# Mutating a minibinder against an AraC/XylS-type domain

Target, an HTH araC/xylS-type domain-containing protein from Acidobacteriaceae: MGIRPKLFARIARFEAALEHKVRFSLRPWSEVAHEFGYYDQMHMVHDFADFTGVTPSETLNQLEAVYVEQIKSLREQKPASTAEDPVRLVF

Starting binder, 72 residues: MSKKFISPIMIRVAARIAVGLKRKILGEDDDDEDEEKAVDKATKLALKNLDKYKPKSFMSLVRMILRLILSQ

A model of the two together, with the target as the first chain:
């Protein structure tokens, strides 16, 4: 147990906002903040700082870097078959 | 000092993100039932490895989990 209901709700909101932004990367952070019940964008920025240690935009930048790292690693394990456009996450 | 980044709930959040990244990397189709099973397995795998890797940030946790589930 040990988690307060308000902290649990903050974490659930954070998860939903992050997942949504990952899926719909073109939506502005201001729209995401309002959709998921943040008072404003700065309120969401403070939650991201608490949970990820960085801003919302930097969180996405770091997730993209993790994705690119793994794609690059997989390509080095399997030499190219044909030239294809790389699949890129829109963050 | 604070363990905000490594609470059980945050570990499951990191696991869900890592599972999503794995599916995009491998081009896998999703359904909700298979996703929840994958998240459960990834969460358990993360919990077993926290003491060994001791991630110090949310991103380190995501990266650890992603590497673990890809190497499975």
């Amino acid at each position: 147990m040990g988690i307060r209901p308000k902290l649990f709700a903050r974490i659930a909101r954070f998860e939903a906002a992050l997942e949504h932004k990952v899926r719909f990367s073109l939506r502005p952070w201001s729209e995401v903040a309002h959709e998921f019940g943040y008072y404003d964008q700065m309120h969401m920025v403070h939650d991201f700082a608490d949970f990820t240690g960085v801003t919302p935009s930097e969180t996405l930048n770091q997730l993209e870097a993790v994705y690119v790292e793994q794609i690059k690693s997989l390509r080095e394990q399997k030499p190219a078959s044909t030239a294809e456009d790389p699949v890129r996450l829109v963050f | 000092m604070s363990k905000k980044f490594i609470s059980p709930i945050m570990i499951r959040v990191a696991a869900r993100i890592a599972v999503g990244l794995k599916r995009k990397i491998l081009g896998e189709d999703d359904d909700d039932e298979d996703e929840e099973k994958a998240v459960d397995k990834a969460t358990k795998l993360a919990l077993k490895n926290l003491d060994k890797y001791k991630p110090k940030s949310f991103m380190s946790l995501v990266r650890m989990i992603l590497r673990l589930i890809l190497s499975q």

The site is mostly helical, with nonpolar target residues such as I11, F14, L18, F51, L63 and V66 alongside acidic E15, E19 and E64. The binder meets it mainly through helices 1 and 3.

Every structure and binding outcome here is predicted from a modeled interface, not measured. Mutated positions are always the binder's, and each design is made from and compared with the template, the best design so far.

## S to P at position 7, L to I at 21, K to R at 24

Q: Loop residue S7 has no steady contact. In helix 1, L21 grazes target L63, V66, Y67 and L89, and K24 touches L89. Keep or toss?

A: Keep; predicted binding improves greatly. P7 meets target I3 and I11, I21 packs against V66 and Y67, and R24 lies on Y67 and forms a salt bridge with E64. These gains probably outweigh two contacts lost elsewhere, though the credit cannot be divided. This becomes the template.

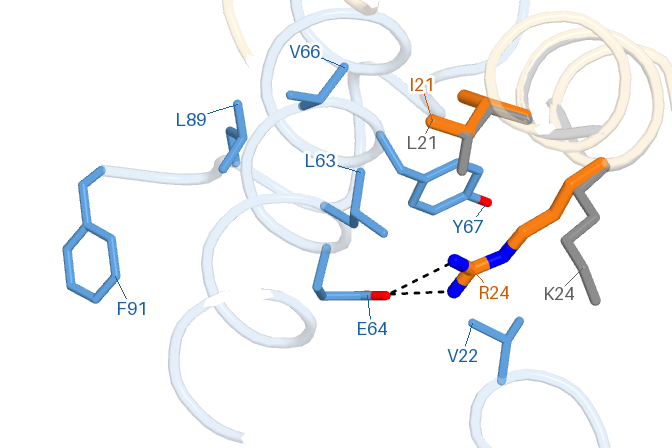
L to I at 21 and K to R at 24 near target E64, V66 and Y67, with old side chains gray, new ones orange and target residues blue. Each close-up shows one of several predicted models, with close polar atoms joined by dashes; the discussion ignores those that don't recur across predictions.

## P to I at position 7, R to A at 24, F to N at 58

Q: P7 touches target I3 and I11, R24 engages E64 and Y67, and F58 in helix 3 rests on T52. Is this design predicted to bind less well?

A: Yes, far less well, with no reliable pose. Alanine cannot form the salt bridge and asparagine lacks the aromatic ring; either loss might contribute.

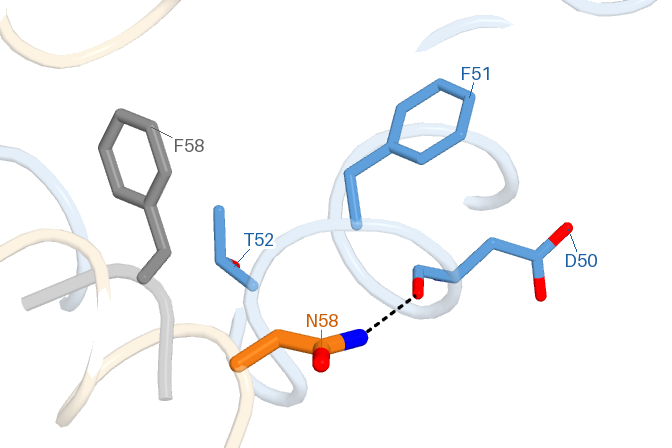
F to N at 58 beside target D50, F51 and T52.

## I to W at position 9, V to L at 13, F to M at 58

Q: In helix 1, I9 contacts target F8 and I11, and V13 contacts F14 and E15. F58 touches T52. Is binding enhanced?

A: No, predicted binding is sharply diminished, and the placement is uncertain. The larger side chains may crowd helix 1 off the target.

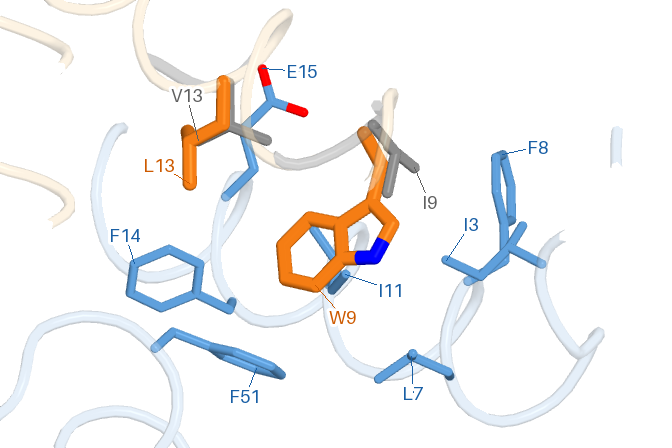
I to W at 9 and V to L at 13, overlaid on the template pose near target F8, I11 and F14.

## R to Q at position 16, I to F at 21, I to A at 25

Q: Along helix 1, R16 pairs with target E15, I21 touches V66 and Y67, and I25 touches Y67, Q70 and I71. How does binding change?

A: It erodes badly in the model, which finds no convincing pose. Lost charge, added bulk at 21 and reduced packing at 25 are all plausible causes.

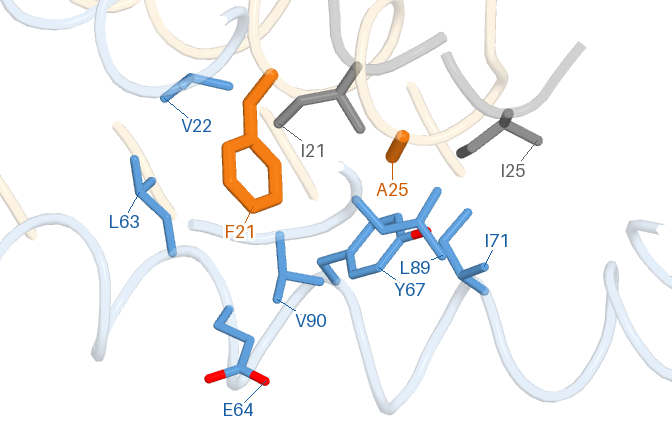
I to F at 21 and I to A at 25 near target L63, Y67 and I71.

## I to A at position 9, R to L at 24, L to Y at 66

Q: I9 touches target F8 and I11, R24 engages E64 and Y67, and L66 in helix 3 meets Q70. Keep or toss?

A: Toss; predicted binding is much worse, with no dependable pose. Both replacements of R24 remove its charge, which hints that the salt bridge matters, but neither is tested alone.

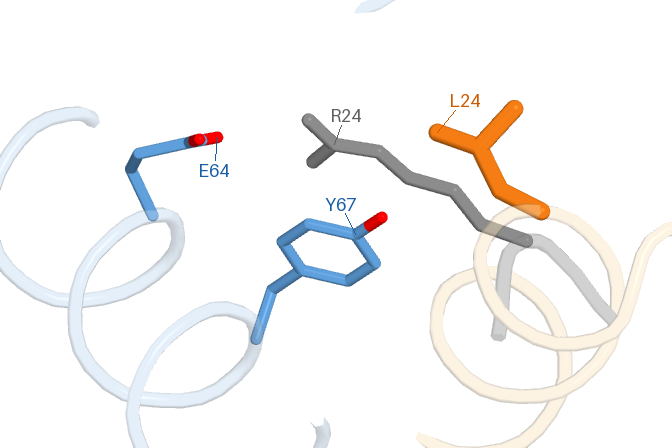
R to L at 24, overlaid on the template pose beside target E64 and Y67.

## M to L at position 10, A to G at 42, S to A at 71

Q: M10 in helix 1 contacts target I11, F14 and F51. A42 in helix 2 and S71 in helix 3 have no lasting contacts. Does this design bind less well?

A: No, it is predicted to bind better and becomes the template. L10 touches target I11 and F14, G42 and A71 make no steady contact, and binder I17 loses target L18. Leucine may suit the nonpolar patch, but the contacts do not explain the gain.

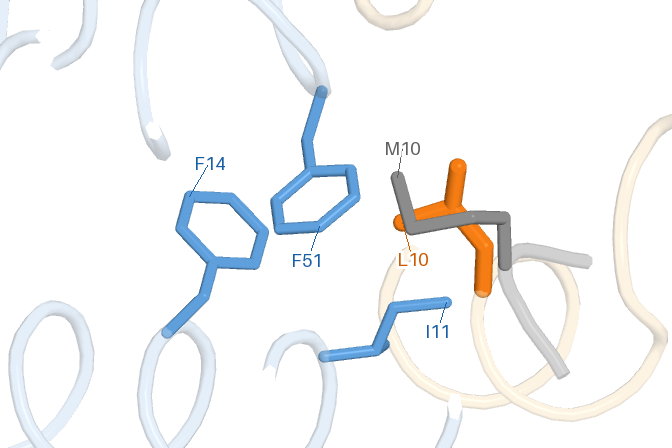
M to L at 10 against target I11, F14 and F51.

## I to Q at position 17

Q: I17 in helix 1 touches target L63. Does glutamine enhance binding?

A: Yes, predicted binding is enhanced, and Q17 enters the template. It packs against target L18 and L63 and hydrogen-bonds to E19, while binder V13, R16 and V62 gain contacts. Glutamine likely suits this boundary, laying its carbons against leucines and offering its amide to an acid.

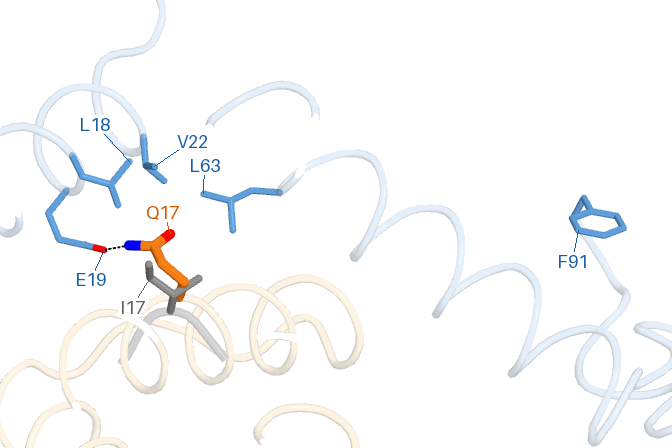
I to Q at 17 among target L18, E19 and L63.

## V to I at position 13

Q: V13 sits against target F14 and E15. What does one more carbon do to binding?

A: It erodes predicted binding. I13 keeps both partners, but binder L10 loses target I11. The space seems sized for valine, with extra bulk disturbing nearby packing.

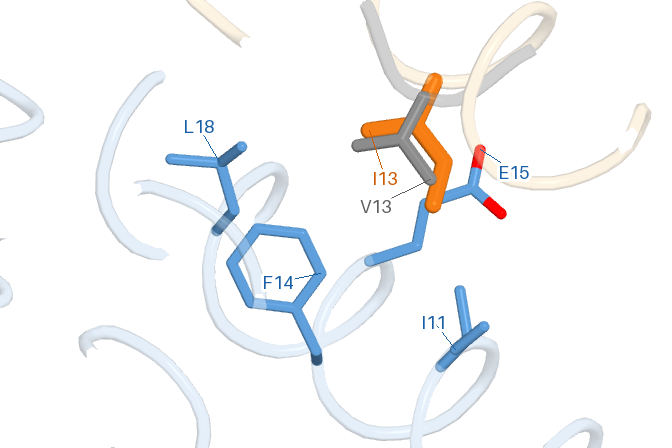
V to I at 13 near target I11, F14 and E15.

## I to M at position 9, V to R at 13, Q to Y at 17

Q: I9 touches target F8, I11 and A12, V13 touches F14 and E15, and Q17 engages L18, E19 and L63. Keep or toss?

A: Toss; predicted binding worsens greatly, and no trustworthy pose emerges. Arginine could in principle pair with target E15, but may be too large here, and tyrosine removes the amide at 17.

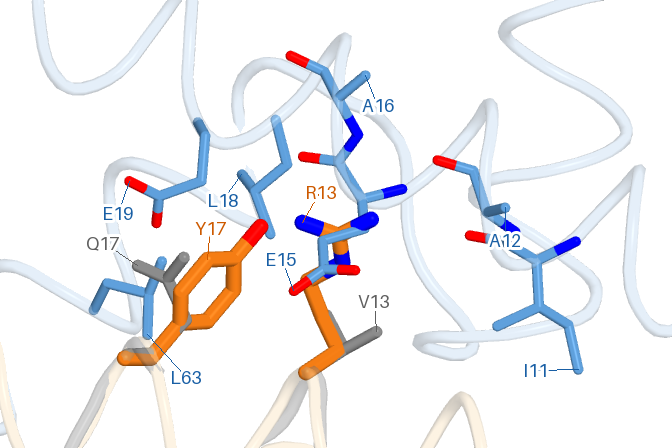
V to R at 13 and Q to Y at 17, overlaid on the template pose near target E15, L18 and E19.

## V to T at position 62

Q: V62 in helix 3 packs against target L63. Does threonine bind less well?

A: Yes, far less well in the model, with no credible pose. The shape is similar, so the likely cost is burying a hydroxyl against a nonpolar neighbor.

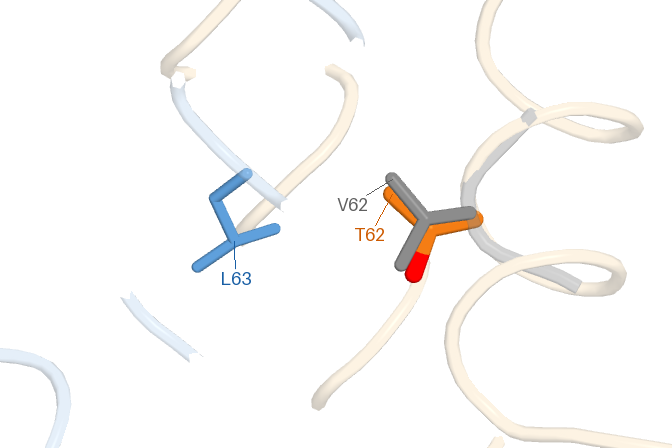
V to T at 62, overlaid on the template pose beside target L63.

## M to V at position 59

Q: M59 in helix 3 contacts target T59, Q62 and L63. Is binding enhanced?

A: No, predicted binding is essentially unaltered, so the template stays. V59 retains only target Q62, but binder F58 gains target F14 and L18, perhaps compensating.

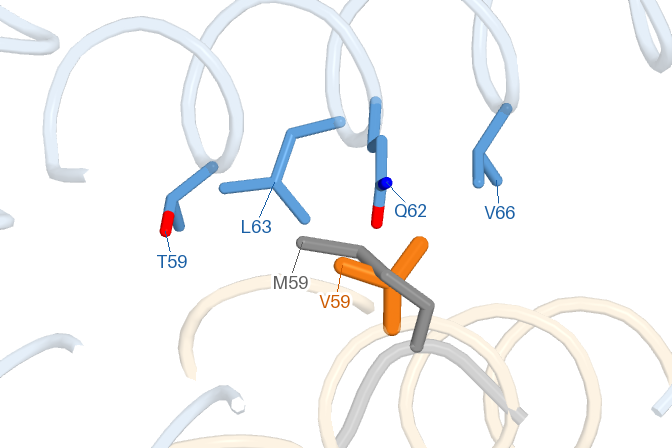
M to V at 59 near target T59, Q62 and L63.

## L to K at position 10, R to Q at 63, L to F at 66

Q: L10 now touches target I11, F14 and F51. In helix 3, R63 meets target V66 and L66 meets Q70. How does binding change?

A: Predicted binding erodes severely, leaving the pose unresolved. Lysine's charge in a nonpolar patch is a likely liability, though the other mutations may share the blame.

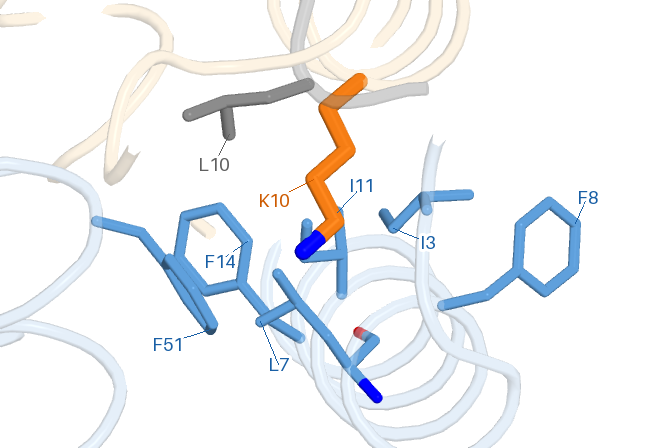
L to K at 10, overlaid on the template pose among target I11, F14 and F51.

## R to N at position 67

Q: R67 in helix 3 has no steady target contact. Keep or toss?

A: Either; predicted binding is about the same, and the template retains R67. N67 touches target F91 while binder L10 loses F51, possibly an even trade.

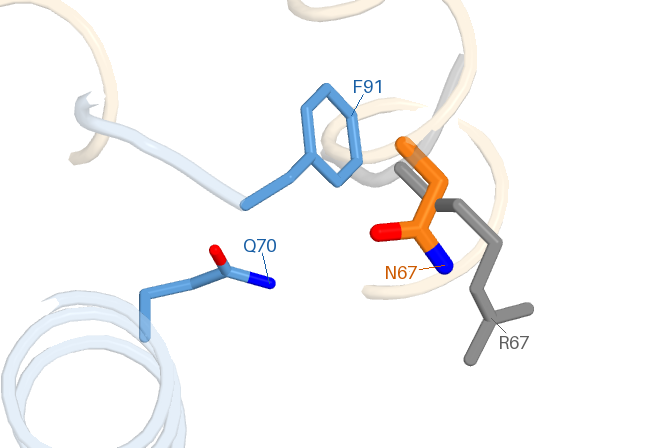
R to N at 67 near target Q70 and F91.

## R to Q at position 16, Q to I at 17, R to N at 63

Q: R16 pairs with target E15, Q17 hydrogen-bonds to E19, and R63 touches V66. Does this design bind less well?

A: Yes, predicted binding is far weaker, with no settled pose. It reverses the helpful mutation at 17 and removes two positive charges, probably leaving the target's acids short of partners.

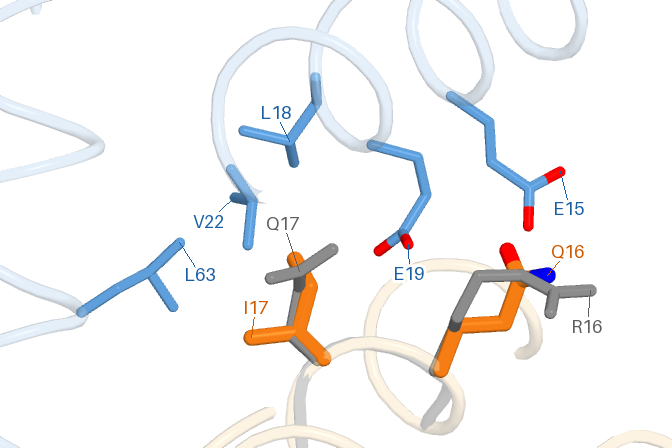
R to Q at 16 and Q to I at 17, overlaid on the template pose near target E15, L18 and E19.

## F to M at position 5, L to I at 10, I to V at 25

Q: Loop residue F5 brushes target G2, L10 contacts I11, F14 and F51, and I25 contacts Y67, Q70 and I71. Is binding enhanced?

A: No, predicted binding is greatly diminished. The binder shifts: I10 meets target Y67 and F91, V25 meets D50, and M5 has no steady partner. Side-chain shape apparently matters even when nonpolar character is preserved.

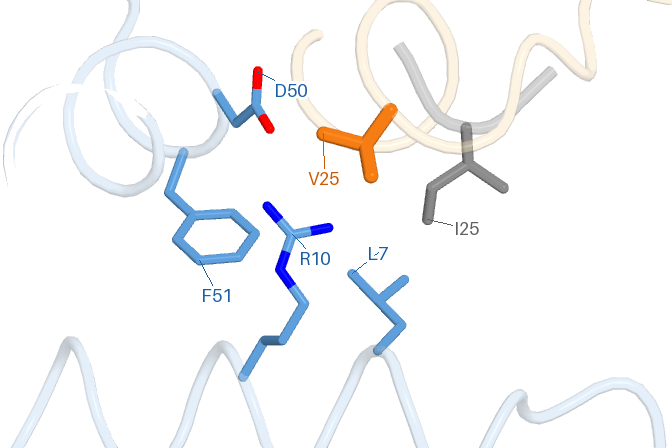
I to V at 25 near target D50 and F51, with the old binder overlaid on the new pose.

## I to E at position 21

Q: I21 packs against target V66 and Y67. How does glutamate change binding?

A: It erodes predicted binding steeply, and no reliable pose remains. A carboxylate is probably costly to bury on this nonpolar surface.

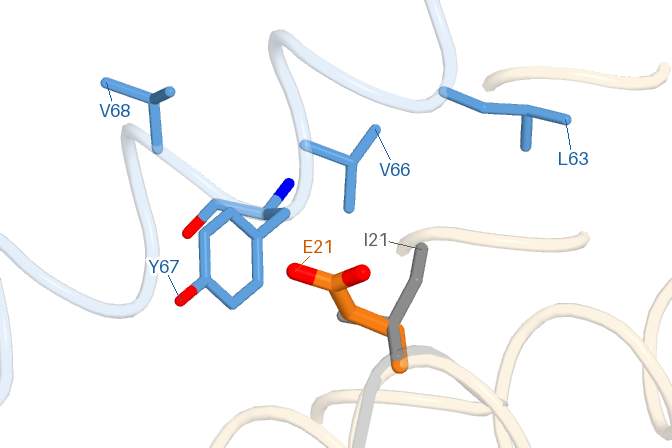
I to E at 21, overlaid on the template pose near target L63, V66 and Y67.

## The final design and what the target favors

The best design is the template completed by I to Q at position 17. It also carries P7, L10, I21, R24, G42 and A71, and is predicted to bind far better than the start, with a confidently modeled interface.

Final sequence: MSKKFIPPILIRVAARQAVGIKRRILGEDDDDEDEEKAVDKGTKLALKNLDKYKPKSFMSLVRMILRLILAQ

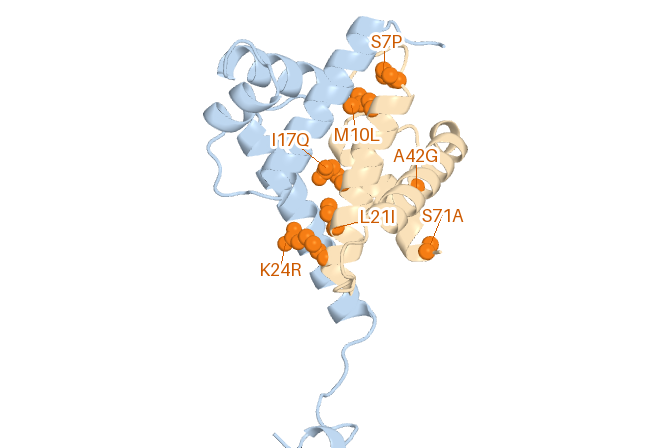
The final complex, target pale blue and binder pale orange, with side chains that differ from the start as orange spheres.

The predictions favor closely fitted nonpolar side chains on binder helix 1: P7 just before it, then I9, L10 and V13 against the target patch around I11 and F14, and I21 and I25 around target Y67. In helix 3, they favor nonpolar V62 against target L63.

They also favor partners for the target's acids: binder R16 for E15, Q17 for E19 and R24 for E64. Single mutations support the choices at 13, 17, 21 and 62; the others rest on contacts and combined mutations. Binder positions 59 and 67 each tolerate the one replacement tried.

The models argue against extra bulk at 13, negative charge at 21 and a hydroxyl at 62 and, less certainly, against charge at 10 or losing the arginines at 16 and 24.